Editing a nanobody against a CDC48 N-terminal subdomain protein

The target is a CDC48 N-terminal subdomain domain-containing protein from Mesangiospermae.

Target sequence, possibly one domain of the protein: MANQAESFDSKGTKHDFNTVILERKKAPNRLIVDEAINGDNSVVTLHPETMEKLQLFRGDTILIKGKKRKDTIYIALADDTCDEAKIRMNKVVRSNLRVRLGDVVSVH

Starting nanobody, numbered sequentially rather than by an antibody scheme: QVQLQESGGGLVQPGGSLRLSCAASGFTIRYATTGWFRQAPGKEREFVAASISLNGKTNYADSVKGRFTISTDNAKNTVYLQMNSLNSGDTAVYYCAATPVFISKLDDESKYDYWGQGTQVTVSS

Predicted complex (target, then binder):
């Protein structure tokens, strides 16, 4: 009956939280892939705070590096529904970058 | 520099129609959220209509639904508000607003970065 998950959750939550904070400080341009709410294959969206931290203006062209050495240029738009640690991209963009929801990409 | 220039306001009889235009410069409305707000004398500015050009999502204040239609012409970088079946409650200064942000709450005026100077619409018998 008793599951060790609660112990791991407490320890893992605290450790994961600190790890997330440190990762953001070290590499703020590394973002977790999330689902888009639009169908445009040339657009990705980021939280306004993230765009400010990365010194991006709305509508800028950015380079996104995915997996398997895939990289491509996209238009960055600000999206206040996107979590600060995340970047929204549709299925076509994810396929081009060889990534899935939850993967990490880097923005340049 | 970003500019929004409204036009098309004027005096109209109840039941009449007007089409407002908002010409944008310094940014591309295709990648923006654009909207219309209005302010009657002695009242706070209120939301009228907004759209996201990229996906066509729109929102309208309940008081104008079915009477007003927002649209865009990306080639002319211009936003329109077609206003039909006007009544005295529609008398106000109408403002064009825009932001190059994909926003979830289209009716939240604090989300709009750029504002025009306004155009007067007067509905009188």
């Amino acid at each position: 009956m008793a599951n060790q998950a609660e112990s791991f959750d407490s320890k893992g939550t605290k450790h994961d939280f600190n790890t997330v904070i440190l990762e953001r400080k070290k590499a703020p341009n590394r973002l977790i892939v999330d689902e888009a709410i639009n169908g445009d294959n040339s657009v990705v969206t980021l939280h306004p705070e993230t765009m400010e931290k990365l010194q991006l203006f709305r509508g800028d062209t950015i380079l996104i590096k995915g997996k398997k050495r895939k990289d491509t240029i996209y238009i960055a738009l600000a999206d206040d529904t996107c979590d600060e640690a995340k970047i929204r991209m549709n299925k076509v963009v994810r396929s081009n970058l060889r990534v899935r929801l939850g993967d990490v990409v880097s923005v340049h | 520099q970003v500019q929004l220039q409204e036009s098309g306001g004027g005096l109209v009889q109840p039941g009449g129609s007007l089409r407002l235009s908002c010409a944008a410069s310094g940014f591309t409305i295709r990648y923006a959220t654009t909207g219309w707000f209005r302010q009657a004398p002695g009242k706070e500015r209120e939301f009228v209509a907004a759209s996201i050009s990229l996906n066509g999502k729109t929102n309208y204040a309940d008081s104008v639904k079915g009477r007003f239609t927002i649209s865009t012409d990306n080639a002319k970088n211009t936003v329109y508000l077609q206003m039909n079946s006007l009544n005295s409650g529609d008398t106000a200064v109408y403002y064009c607003a825009a932001t190059p942000v994909f926003i979830s709450k289209l009716d939240d005026e604090s989300k709009y970065d750029y504002w025009g100077q306004g155009t007067q619409v007067t509905v009188s018998s």

Every structure and effect on binding described here comes from a prediction model, not a laboratory measurement.

The first edit to consider is D113N, in the binder's CDR3 loop: predicted binding holds about level. The starting design has no reliable placement on the target, so there are no earlier contacts to compare. Asparagine removes a negative charge but finds no consistent partner, and the starting design remains the incumbent, the best design so far.

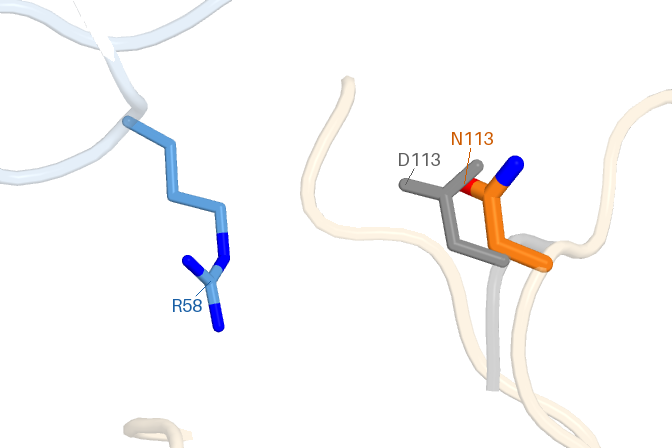
D113N is shown with target R58, with the old side chain in gray, the new one in orange and the target in blue. Each close-up shows one of several predicted models, with close polar atoms joined by dashes; the text goes by what most predictions agree on, which may be fewer bonds.

The thing to know about I103F, also in CDR3, is that it leaves the predicted interaction much as it was. With an aromatic ring in place of the branched side chain, the binder still has no well-defined position on the target. The edit is set aside.

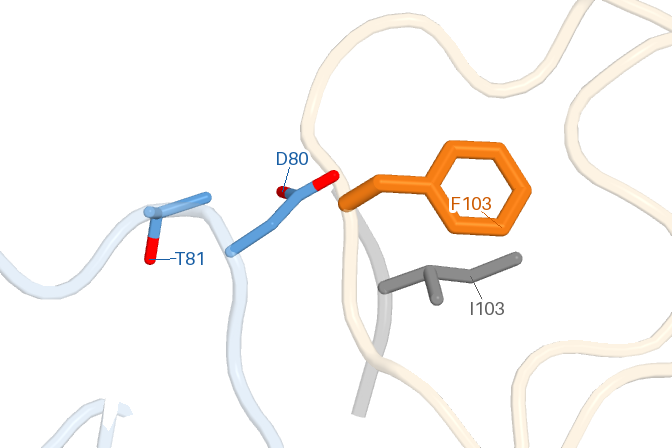
I103F is shown with target D80 and T81.

Following V101T in CDR3, predicted binding is enhanced. Threonine has nearly the shape of valine but replaces a methyl group with a hydroxyl. The binder now settles into a definite position, with T101 hydrogen bonding to target R58 and resting against target A78. That polar contact plausibly helps locate the loop, and this variant becomes the incumbent.

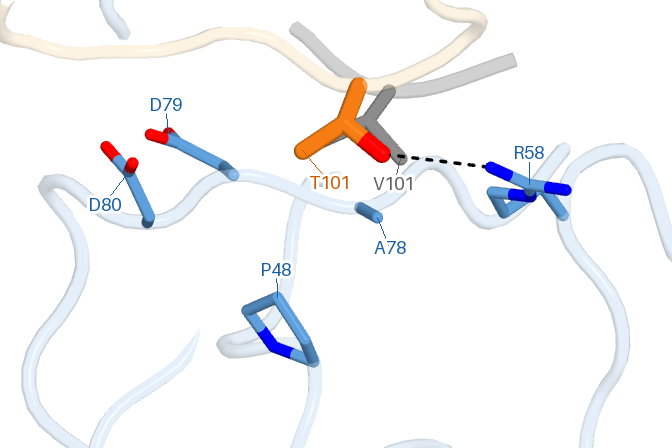
V101T is shown with target P48, R58, A78, D79 and D80.

The binder bearing L54I, in CDR2, is predicted to perform like the incumbent. Leucine and isoleucine both lie against target N38, D40 and V43, so moving the branch point of this hydrophobic side chain seems to matter little. L54 stays.

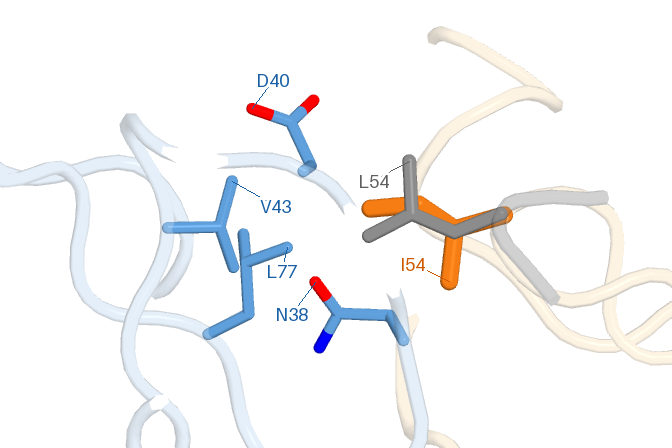
L54I is shown with target N38, D40, V43 and L77.

Next comes F102M in CDR3: predicted binding improves. Phenylalanine touches target I37, T45, L77 and D79, and of these methionine keeps only D79, while the backbone hydrogen bonds to the backbone of target A78 and D80 persist. Elsewhere, binder S104 gains a hydrogen bond to target D80, and binder N55 loses its hydrogen bond to the target's I37 backbone and its contact with target N38.

A design can therefore improve while giving up contacts. Perhaps the flexible methionine lets CDR3 sit better beside target D80. The edit is carried forward.

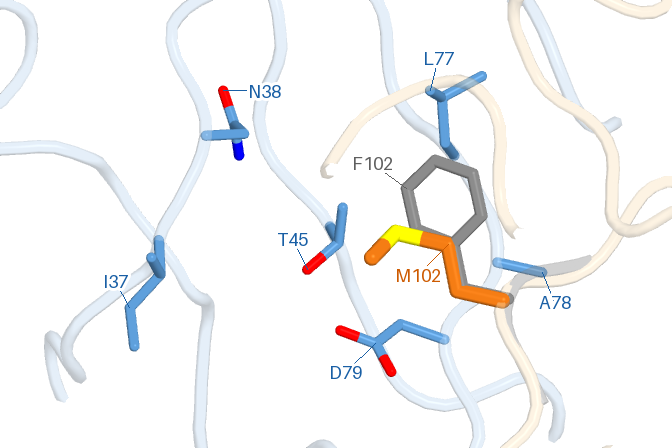
F102M is shown with target I37, N38, T45, L77, A78 and D79.

What to know about P100S, in CDR3, is that the modelled interaction is essentially unchanged. Proline lies against target R58 and hydrogen bonds to it through the binder's backbone. Serine also touches and hydrogen bonds to that arginine, apparently an even trade, and the incumbent keeps P100.

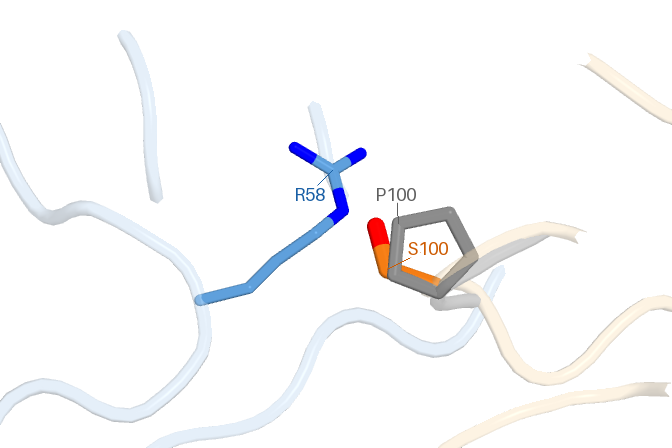
P100S is shown with target R58.

After M102L, predicted binding is about the same. Leucine reproduces methionine's contact with target D79 and the backbone pairing with target A78 and D80. Those hydrogen bonds use no side-chain atoms, which may be why either residue serves. M102 is retained.

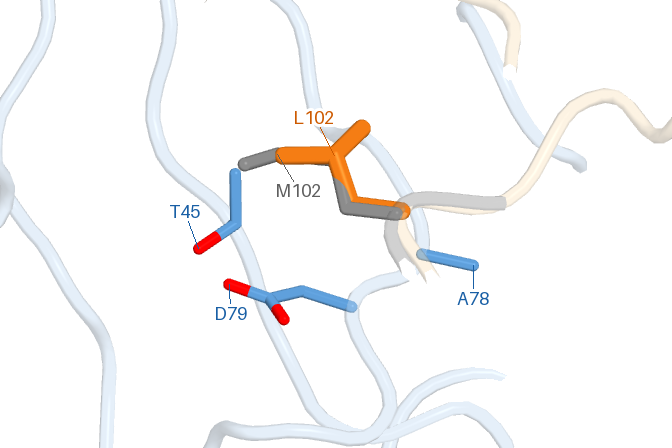
M102L is shown with target T45, A78 and D79.

The variant carrying Y31M, in CDR1, underperforms the incumbent in the prediction. Tyrosine covers target V43 and L77, whereas methionine reaches only L77, and binder L54 also loses touch with target N38. A broad ring seems to suit this hydrophobic patch on the target's strands better than a narrow chain does, so Y31 stays.

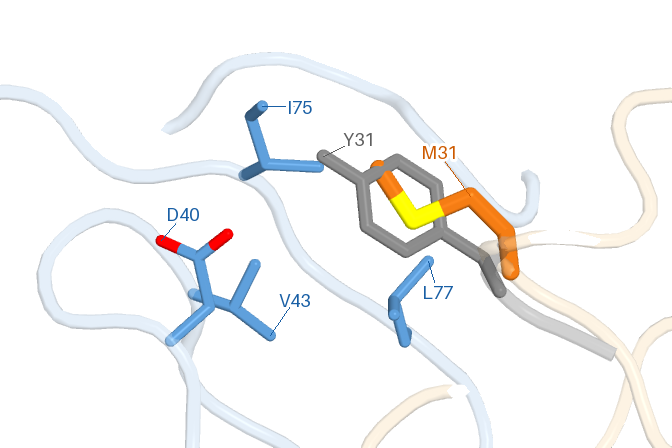
Y31M is shown with target D40, V43, I75 and L77.

The edit in question now is T101M: computed binding improves. Threonine's hydrogen bond to target R58 goes, but methionine keeps the contact with target A78 and extends to P48, D79 and D80. The longer nonpolar chain probably fills space that threonine leaves empty, and this appears to be worth more than the hydrogen bond. The M101 variant becomes the incumbent.

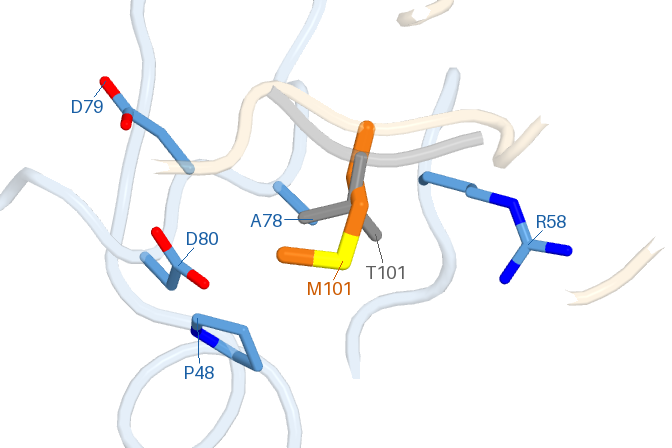
T101M is shown with target P48, R58, A78, D79 and D80.

The thing to know about P100F and L106M, made together in CDR3, is that they strengthen the predicted interaction. Phenylalanine rests against target R58, as proline does, and binder M101 now touches that arginine too. Position 106 makes no lasting target contact as either leucine or methionine.

An aromatic face is a good partner for arginine's flat, charged group, which makes F100 a tempting explanation, but this variant cannot separate the two edits. Both are carried forward.

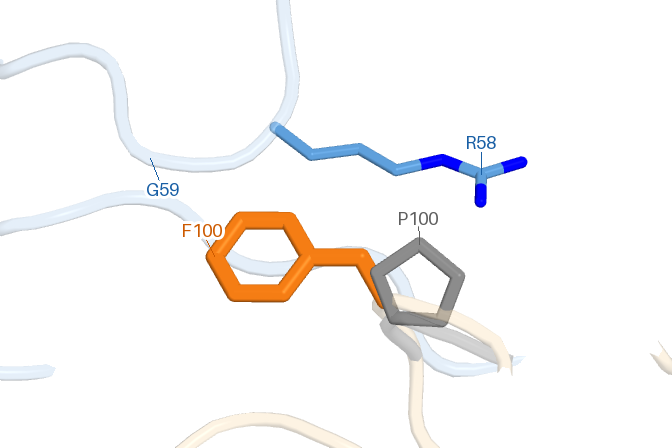
P100F is shown with target R58 and G59.

Following M101T, predicted binding is sharply reduced. Threonine recovers its hydrogen bond to target R58 and still touches A78, but methionine's packing against target P48, R58 and D80 is gone, and binder L54 slips off target V43. The residue that improved on valine is a poor substitute for methionine, probably because it is too short to fill the site. M101 stays.

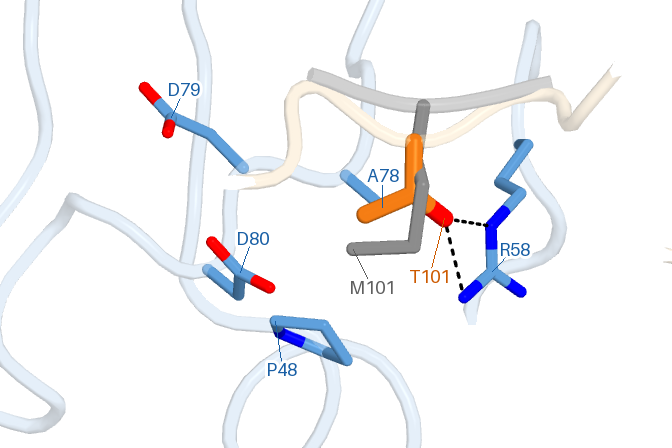
M101T is shown with target P48, R58, A78, D79 and D80.

The binder bearing M101L is predicted to fall far below the incumbent. Leucine keeps target P48 and A78 and picks up D79, but loses R58 and D80. Hydrophobicity alone thus seems insufficient, and the site likely favors methionine's long, unbranched shape. The same swap is tolerated next door at position 102, but here it is rejected.

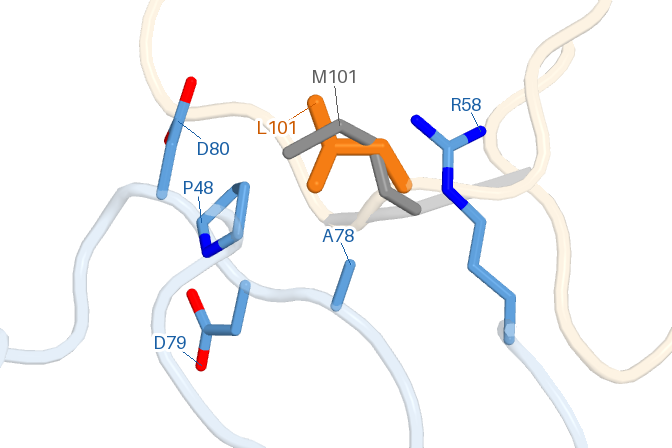
M101L is shown with target P48, R58, A78, D79 and D80.

Consider next D113Y in CDR3: predicted binding worsens. Aspartate and tyrosine each only graze target R58, so the ring adds no real contact, while binder L54 loses its contact with target D40. The contacts at position 113 do not explain the decline. The incumbent keeps D113.

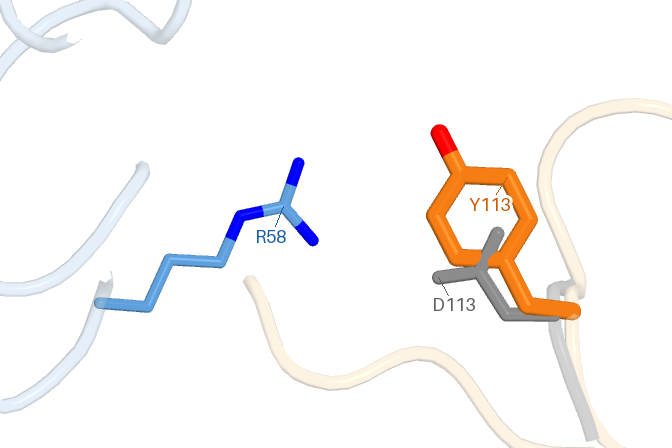
D113Y is shown with target R58.

The point about L54M, in CDR2, is that it weakens the modelled interaction. Methionine keeps target N38 and V43 but exchanges D40 for L77, and the salt bridge between binder R30 and target D40 disappears. The new hydrophobic contact apparently does not repay the looser hold on that aspartate, and the edit is dropped.

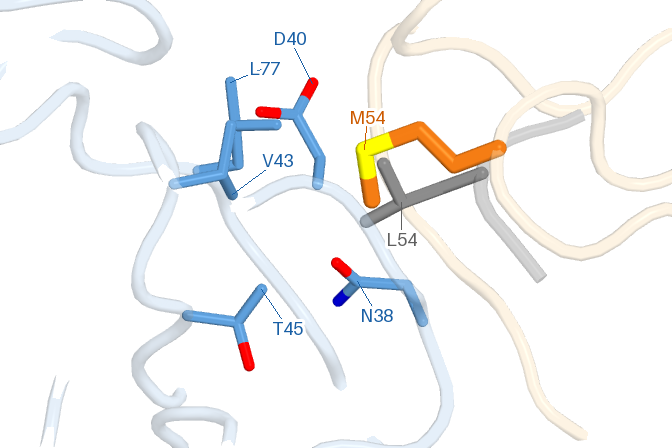
L54M is shown with target N38, D40, V43, T45 and L77.

With F100L in place, predicted binding is reduced. Where phenylalanine lies against target R58, leucine only brushes R58 and A78, and binder M101 loses contact with target D80. Since M106 is present in both designs, this comparison supports a contribution from the ring itself. F100 is kept.

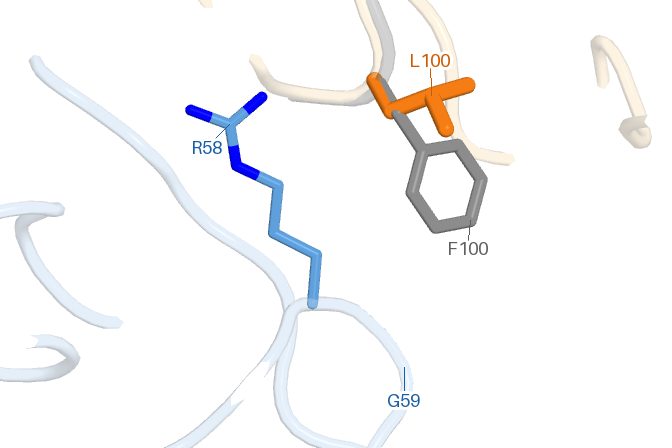
F100L is shown with target R58 and G59.

The variant combining F100V and M101T does far worse than the incumbent in the prediction. Valine touches target R58 and hydrogen bonds to it through the binder's backbone, and threonine also hydrogen bonds to it while touching target A78. However, position 101 no longer reaches target P48 or D80, and binder L54 again loses target V43. M101T alone gives a large drop, so valine's share is unclear. Neither edit is kept.

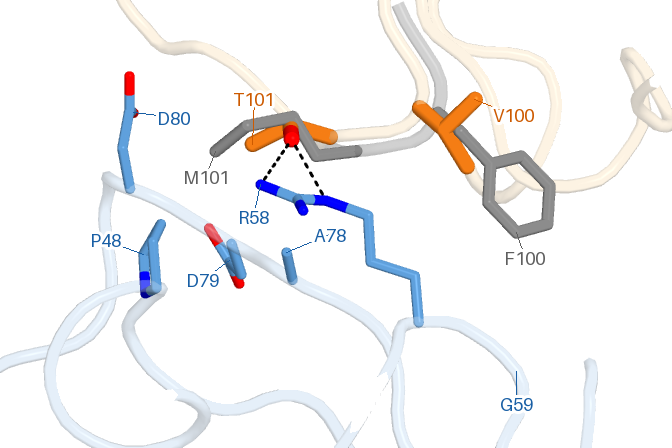
F100V and M101T are shown with target P48, R58, G59, A78, D79 and D80.

The edit examined here is L54D: predicted binding worsens greatly. Leucine's packing against target N38, D40 and V43 is lost. Aspartate hydrogen bonds to the backbone of target D40 but brings its negative charge close to that residue's own. Elsewhere, binder M102 gains contact with target T45 and binder M101 loses target D80. Repulsion and lost packing probably outweigh the gains, and L54 stays.

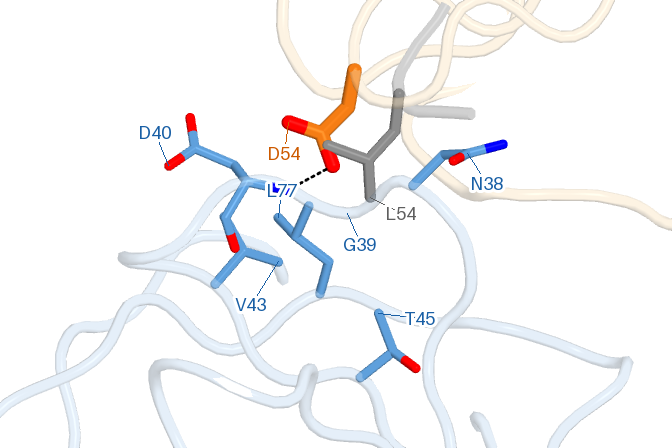
L54D is shown with target N38, G39, D40, V43, T45 and L77.

The best design overall is the incumbent established by P100F and L106M. It differs from the start by P100F, V101M, F102M and L106M, all in CDR3. It is predicted to bind far better than the starting nanobody, and its interface is modelled with confidence.

Final sequence: QVQLQESGGGLVQPGGSLRLSCAASGFTIRYATTGWFRQAPGKEREFVAASISLNGKTNYADSVKGRFTISTDNAKNTVYLQMNSLNSGDTAVYYCAATFMMISKMDDESKYDYWGQGTQVTVSS

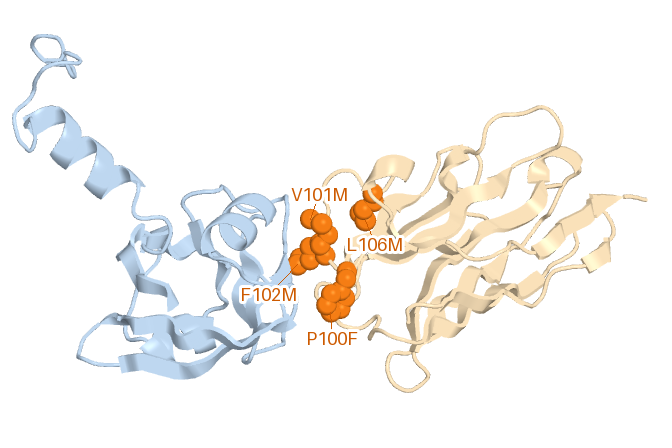
The whole final complex is shown with the target in pale blue, the binder in pale orange and the side chains that differ from the start as orange spheres.

Against this target, the predictions favor a CDR3 that fits closely around target R58 and the stretch from A78 to D80. Binder position 101 does best with methionine, which spans target P48, R58, A78 and D80, and position 100 with an aromatic ring against R58. Position 102 pairs its backbone with target A78 and D80, preferring methionine to phenylalanine and accepting leucine about equally. Binder I103 rests on target D80 and binder S104 hydrogen bonds to it, while M106 has no demonstrated role of its own.

Outside CDR3, the predictions favor tyrosine at binder position 31, over target V43, I75 and L77, and a branched hydrophobic residue, leucine or isoleucine, at position 54 against target N38, D40 and V43. Binder R30 supplies a positive charge for the salt bridge to target D40.

The largest predicted penalties come from threonine or leucine in place of binder M101 and from a negative charge at position 54. Methionine at 31 or 54, leucine at 100 and tyrosine at 113 are also best avoided. At both 54 and 101, the predictions favor a well-fitted nonpolar side chain over a short polar one that offers a hydrogen bond.